A nanobody against a ClbS/DfsB family helix bundle

The target is a four-helix bundle protein of the ClbS/DfsB family, from Bacillaceae. The site is a mostly helical surface edged by loops, with a mixture of charged, polar and nonpolar side chains. The binder is a nanobody, numbered sequentially along its chain rather than by an antibody scheme. All structures and binding effects described here are computed, not measured.

Target sequence: MARPQNKEDLIQASNDHFAELFQRIQSIPEPLRTNEFEFPGLNRSIRDLICHLHEWHLFLENWYTTGMNGEKPAMPAEGYTWRTTPDLNRSIQEKYSRTELSVGIDLVKESHERMMELIESHTNEELFTKKYYKWPGTSSLGAYFVSNTSSHYVWANKIIKKYENHLKRNKVSHKN

Starting nanobody: EVQLVESGGGLVQAGGSLRLSCVASGITSFKHWLAWYRQPPGNERDWVATILGTLTQYADSVKGRFTVSRDNAKNTLYLQMNSLEPEDTATYYCWDQRHKIWGQGTLVTVSS

Folding the sequences together gives this model.
């Protein structure tokens, strides 16, 4: 699906890719859902991925509430710039390093629901007209939601699919 | 129809406390962006506090004195107001972003 450019497509893509993510997780045998990935990357497990998605929902909520109240949000987070996002992402991974997978799943499902409710509360014009609100700068409010929902879920789905493929390779090797 | 009803306003001496309530009816979810605003006499409506999920935010003028909270089981939003000052005198309103509705307001008068 192409990057959403209107309210209806954003809602559909976000919900479709979110559902796909959990269908993919559920297709992995339960004992294997908590393993670390065999390939490199900051996010070492399914838990790391979904907590990462959740924390970025929380960042967006902070930007939104601050900006909609007429103040300039500290983006991406207090003490960080977009250039230092790799450091921010490392701190997120550490923050959730002891979070149980089942807790992480509950957290991201709740924050996804809040993302959808925020999107629903706006008109298509409010979401996708650039500079409609001051705080997103030259972008649109909808572009911020796209980056933190539908597009972010596509990224997570790709990583979990990579993990599935590694499991299949190990299954074939075991059969030999 | 979704309705918001504020209560708990009244006359209080400076330094006192009040707890405002906002009860929602006609909705199935009261867990999205909710806020308190206030309108001082003869002035515009000003933002006071916001709650969204676990995030709380406050205007600088009330930070440390006011606390926003929510009871999901009762569909109720609260504003605990401590160390009240005469400049806190206003009609207080709750706001529900999802439904884009205001309550009818509750008057708080802080006397010196």
């Amino acid at each position: 699906m192409a990057r959403p450019q209107n309210k209806e497509d954003l809602i559909q893509a976000s919900n479709d890719h979110f559902a796909e993510l959990f269908q993919r997780i559920q297709s992995i045998p339960e004992p294997l859902r908590t393993n670390e990935f065999e390939f490199p990357g900051l996010n070492r497990s399914i838990r790391d991925l979904i907590c990462h998605l959740h924390e970025w929902h929380l960042f967006l909520e902070n930007w939104y509430t601050t900006g909609m109240n007429g103040e300039k949000p500290a983006m991406p987070a207090e003490g960080y710039t977009w250039r230092t996002t790799p450091d921010l992402n490392r701190s997120i991974q550490e923050k959730y390093s002891r979070t149980e997978l089942s807790v992480g799943i509950d957290l991201v499902k709740e924050s996804h629901e809040r993302m959808m409710e925020l999107i629903e509360s706006h008109t298509n014009e409010e979401l996708f007209t650039k500079k409609y609100y001051k705080w997103p700068g030259t972008s649109s409010l909808g572009a911020y939601f796209v980056s933190n929902t539908s597009s972010h879920y596509v990224w997570a789905n790709k990583i979990i699919k990579k993990y599935e493929n590694h499991l299949k390779r190990n299954k074939v090797s075991h059969k030999n | 129809e979704v309705q918001l009803v504020e209560s708990g306003g009244g006359l209080v001496q400076a330094g006192g406390s009040l707890r405002l309530s906002c009860v929602a009816s006609g909705i199935t979810s009261f867990k999205h962006w909710l806020a308190w605003y206030r309108q001082p006499p003869g002035n515009e409506r000003d933002w006071v506090a916001t709650i969204l999920g676990t995030l709380t935010q406050y205007a600088d003028s009330v930070k440390g004195r006011f606390t926003v909270s929510r009871d999901n089981a009762k569909n109720t939003l609260y504003l605990q107001m401590n160390s009240l000052e005469p400049e806190d005198t206003a009609t207080y309103y709750c706001w529900d972003q999802r439904h884009k509705i205001w309550g009818q307001g509750t008057l708080v008068t802080v006397s010196s």

Each variant is compared with the working design, which at first is the starting nanobody.

The first swap is T50->Y in CDR2, where the threonine rests against the target's T65 and hydrogen-bonds to its N69. As I read the prediction, this is a loss for binding. The variant cannot be placed reliably on the target, perhaps because the ring is too large for a spot so close to the helix.

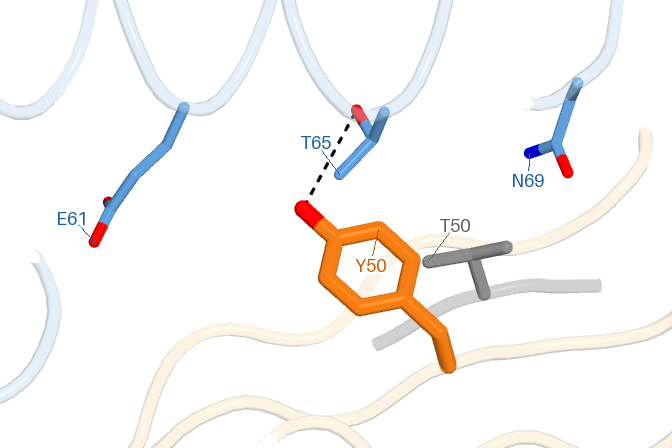
The binder's T50->Y near the target's E61, T65 and N69, with the old side chain gray, the new one orange and target residues blue. The close-ups each come from a single predicted structure, whose polar contacts are dashed; the text counts only contacts that most of the models share.

In CDR1, K31->F replaces a lysine that forms a salt bridge with the target's E113. With this swap, predicted affinity falls. No dependable binding geometry emerges, and in this sequence the ring apparently fails to make up for the charge pair.

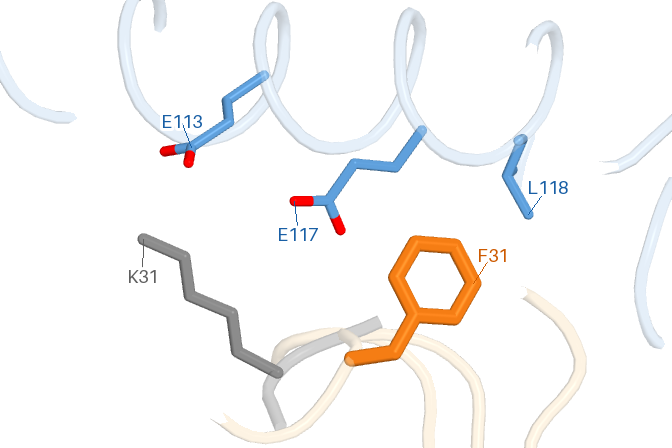
K31->F overlaid on the working design's pose, with the target's E113, E117 and L118.

K100, in CDR3, lies against the target's S121 and hydrogen-bonds to its backbone. Introduce K100->D and what you get is a steep decline in predicted binding. The complex is poorly defined. Aspartate cannot donate that hydrogen bond, and its charge may be repelled by the target's nearby E126.

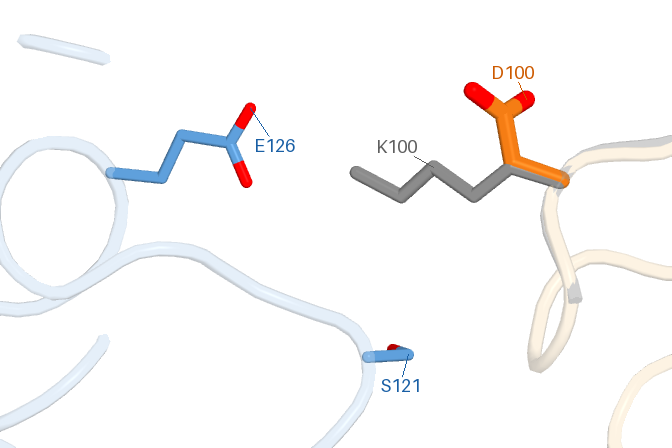
K100->D overlaid on the working design's pose, with the target's S121 and E126.

Q57->N shortens a CDR2 residue that hydrogen-bonds to the target's N62, T65 and T66, including the T66 backbone. The sequence containing it is predicted to bind more loosely. Its position on the target is uncertain, but an amide held one carbon closer to the main chain may fall short of those partners.

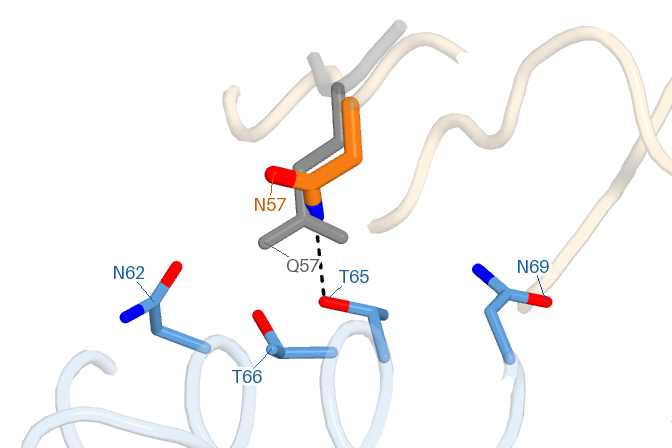
Q57->N beside the target's N62, T65, T66 and N69.

Also in CDR2, L55 leans on the target's N62 and T65. Following L55->V, the binder is expected to bind more weakly. The model settles on no clear arrangement. Valine is shorter and branches next to the backbone, and either feature could spoil the fit.

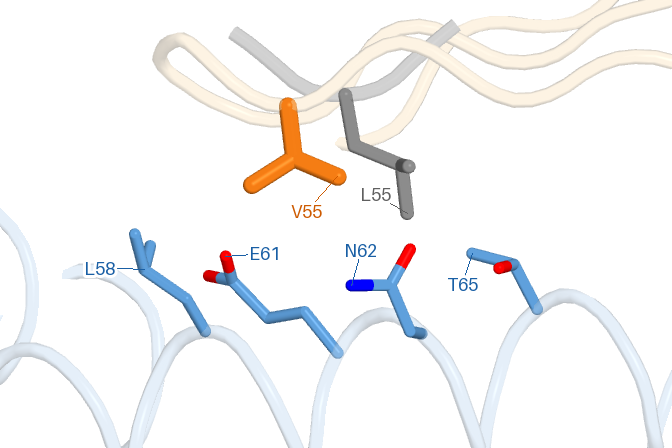
L55->V beside the target's L58, E61, N62 and T65.

K31->H puts an imidazole in place of the lysine paired with the target's E113. The calculations indicate that it disfavors complex formation. There is no trustworthy structure to inspect, though a short, mostly neutral histidine is an unlikely substitute in a salt bridge.

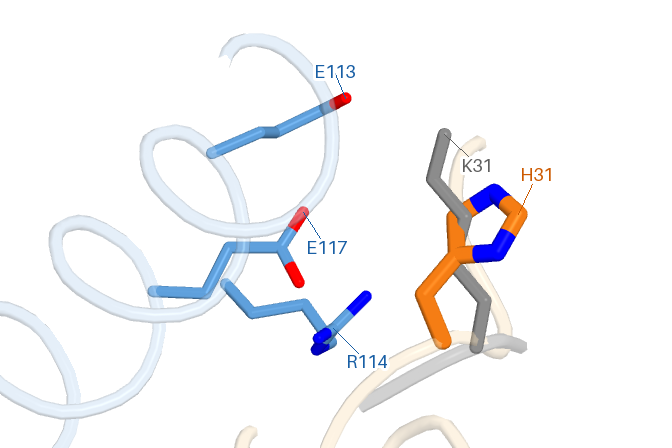
K31->H beside the target's E113, R114 and E117.

Q97->I alters a CDR3 glutamine that hydrogen-bonds to the target's Y64 and S121. In the model, this is a loss for binding. The docking is unresolved, possibly because isoleucine offers those hydroxyl groups no polar partner.

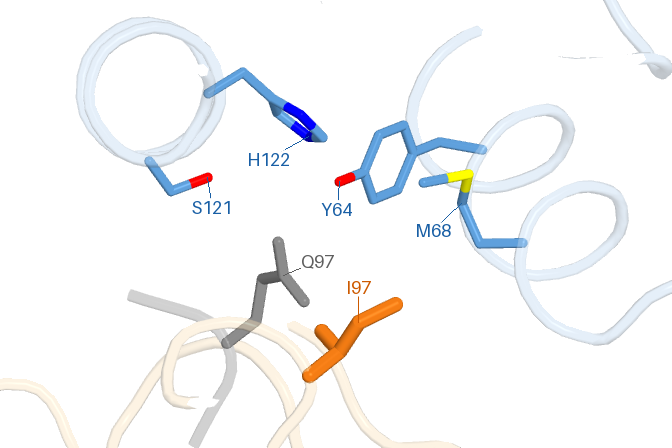
Q97->I beside the target's Y64, M68, S121 and H122.

L55->I exchanges the leucine touching the target's N62 and T65 for its isomer. The computed affinity drops, and the binder has no well-defined placement. Since size is unchanged, the likely cause is the early branch that isoleucine shares with valine.

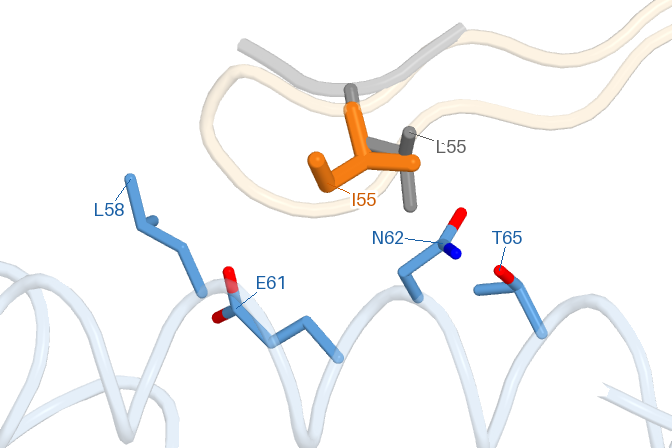
L55->I beside the target's L58, E61, N62 and T65.

W33, in CDR1, covers the target's Y64, T65 and M68. Make the swap W33->L and predicted binding improves, so this variant becomes the working design. Leucine keeps contact with Y64 and T65. The binder's K31 now touches the target's E117, its L52 reaches L118, and its framework W47 hydrogen-bonds to N69. Meanwhile the binder's Q97 loses its bond to S121, and its R98 parts from E117. The smaller side chain may let neighboring residues settle closer to the helices.

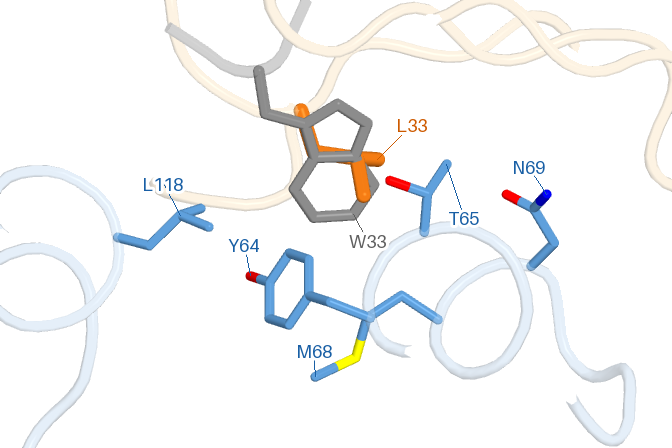
W33->L beside the target's Y64, T65, M68, N69 and L118.

T50->Y is now made alongside L33, again replacing the threonine that meets the target's T65 and bonds to N69. This sequence is predicted to bind less tightly. Tyrosine touches both residues but lacks the hydrogen bond. Although the binder's Q97 and R98 gain polar contacts, its K31, L33 and L55 each lose some packing, which suggests that the ring props the surfaces apart.

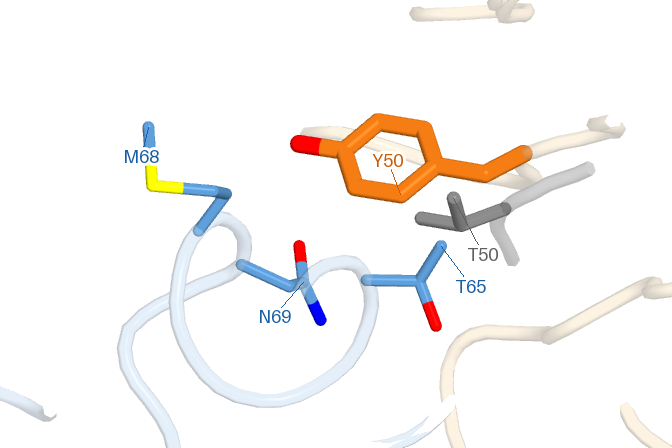
T50->Y beside the target's T65, M68 and N69.

H32 of CDR1 only grazes the target's E117 and S121 at this stage. Following H32->R, the binder is expected to bind more strongly, and the swap joins the working design. Arginine lies against E117. The binder's K31 moves from E117 back to its salt bridge with E113, and its Q97 bonds to Y64, while the L33 contact with T65 and the W47 bond to N69 lapse. A long, positive side chain plausibly suits this acidic stretch, though it makes no salt bridge itself.

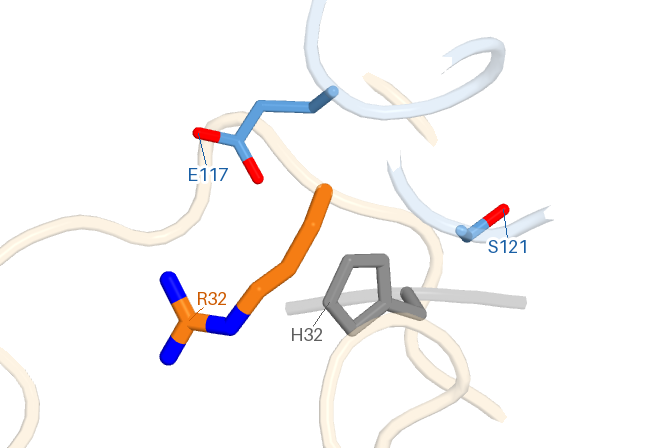
H32->R beside the target's E117 and S121.

L52->I changes a CDR2 leucine that sits against the target's E61, R114 and L118. By calculation, it works against complex formation. Isoleucine retains E61 and L118 but misses R114. The binder's Q97 also loses packing with Y64, and its R98 loses a salt bridge to E117, so the altered branching may shift the wider interface.

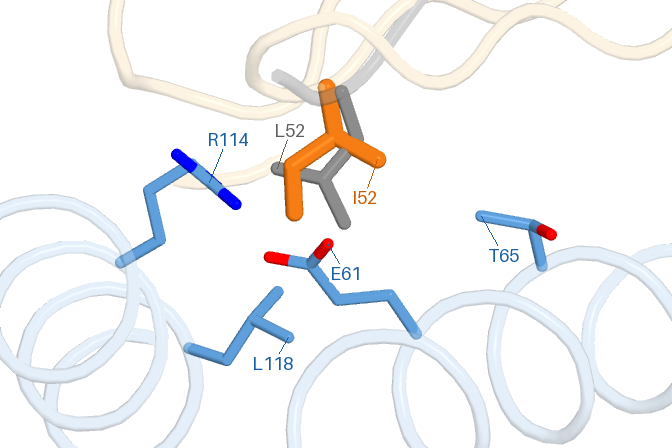
L52->I beside the target's E61, T65, R114 and L118.

K31->F returns with R32 and L33 in place, and with the lysine touching and charge-paired to the target's E113. I read the prediction as a gain for binding, and the working design takes it on. The ring lies across the target's R114, E117 and L118. The binder's L33 picks up T65 and M68, and its W47 regains the bond to N69, while Q57 loses its bond to T65 and Q97 leaves Y64. Burying leucine and the carbon stems of the charged residues probably outweighs an exposed salt bridge. The same swap fared poorly in the starting sequence, so its benefit seems to depend on the changes at 32, 33 or both.

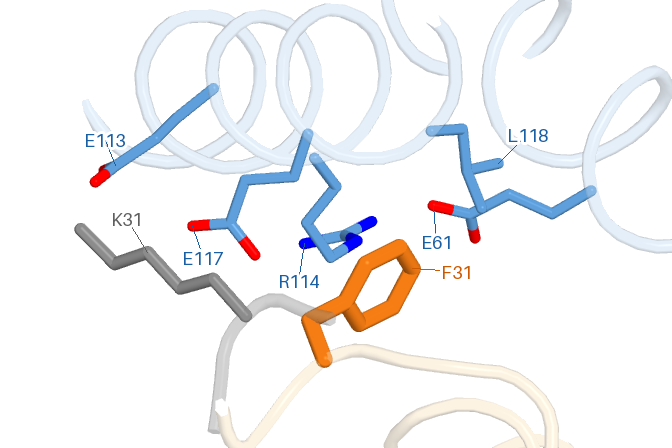
K31->F beside the target's E61, E113, R114, E117 and L118.

K100->Y removes a lysine that now forms a salt bridge with the target's E126. With this change, modelled affinity falls sharply, and no credible complex is found. As with aspartate, the missing positive charge is a likely cause.

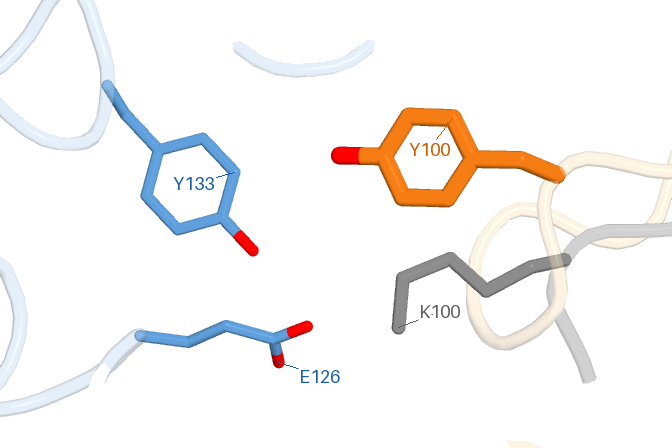
K100->Y beside the target's E126 and Y133.

L55 still rests on the target's N62 and T65. Introduce L55->M and there is essentially no shift in predicted binding, so leucine stays. Methionine keeps both contacts and adds the target's E61 to no evident benefit. Like leucine, it has no branch next to the backbone, which may explain why it is tolerated.

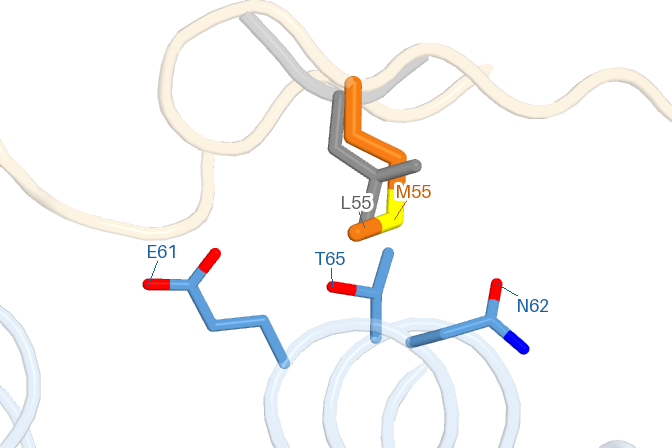
L55->M beside the target's E61, N62 and T65.

Q57->Y replaces a glutamine that now touches the target's T65 and T66 and hydrogen-bonds to N69 and to both the side chain and backbone of T66. The sequence carrying it is predicted to bind far more loosely, with no secure orientation. Taken with the asparagine result, this suggests that both the amide and its reach matter.

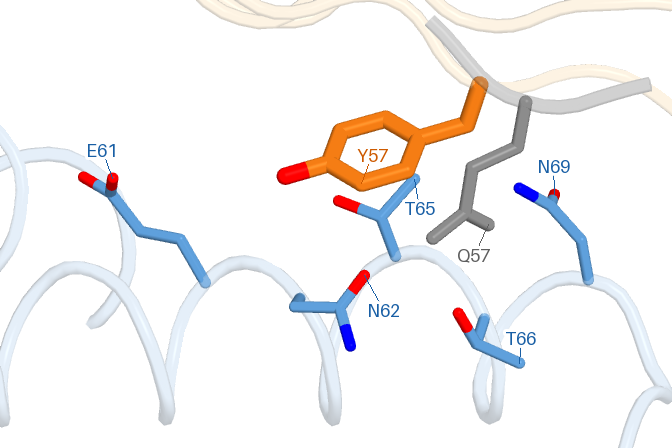
Q57->Y beside the target's E61, N62, T65, T66 and N69.

L33->F puts a ring where the leucine meets the target's Y64, T65 and M68. After this swap, the binder is expected to bind much more weakly. Phenylalanine touches the same residues, so the local contacts do not explain the drop. However, the binder's F31 slides from the target's R114 toward S121, and its R32 comes up against the like charge of R114. Aromatic bulk here may displace CDR1, which would also fit leucine's advantage over tryptophan.

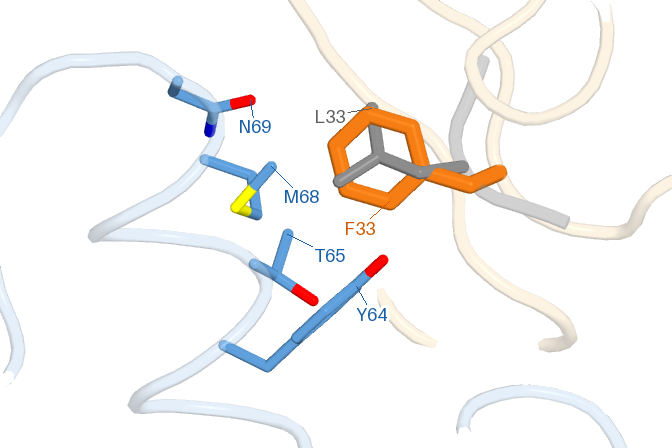
L33->F beside the target's Y64, T65, M68 and N69.

The best design overall carries K31->F, H32->R and W33->L. It is predicted to bind far better than the starting nanobody, with a confidently modelled interface.

Final nanobody: EVQLVESGGGLVQAGGSLRLSCVASGITSFFRLLAWYRQPPGNERDWVATILGTLTQYADSVKGRFTVSRDNAKNTLYLQMNSLEPEDTATYYCWDQRHKIWGQGTLVTVSS

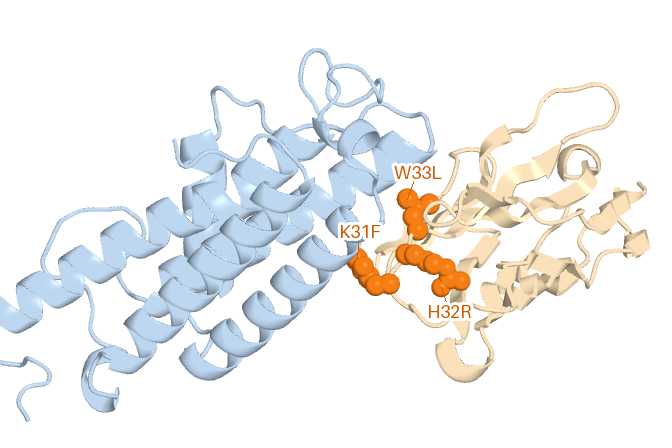
The final complex, with the target pale blue, the binder pale orange and the side chains that differ from the start as orange spheres.

For this target, the predictions favor a medium-sized aliphatic residue at binder position 33, over the target's Y64, T65 and M68. With leucine there and arginine at 32, they favor phenylalanine at 31, across the target's R114, E117 and L118. The arginine helped when introduced, though it has no clear contact in the final complex. Leucine suits binder position 52, against the target's L118, and leucine or methionine suits 55, against N62 and T65.

The favored polar anchors are the binder's T50 and W47 at the target's N69, its Q57 at T66 and N69, and its K100 at E126. The predictions argue against aromatic rings at binder positions 33, 50, 57 and 100, branching next to the backbone at 52 and 55, a shorter amide at 57, and an acid at 100. In the starting sequence, they also disfavor histidine or phenylalanine at 31 and isoleucine at 97.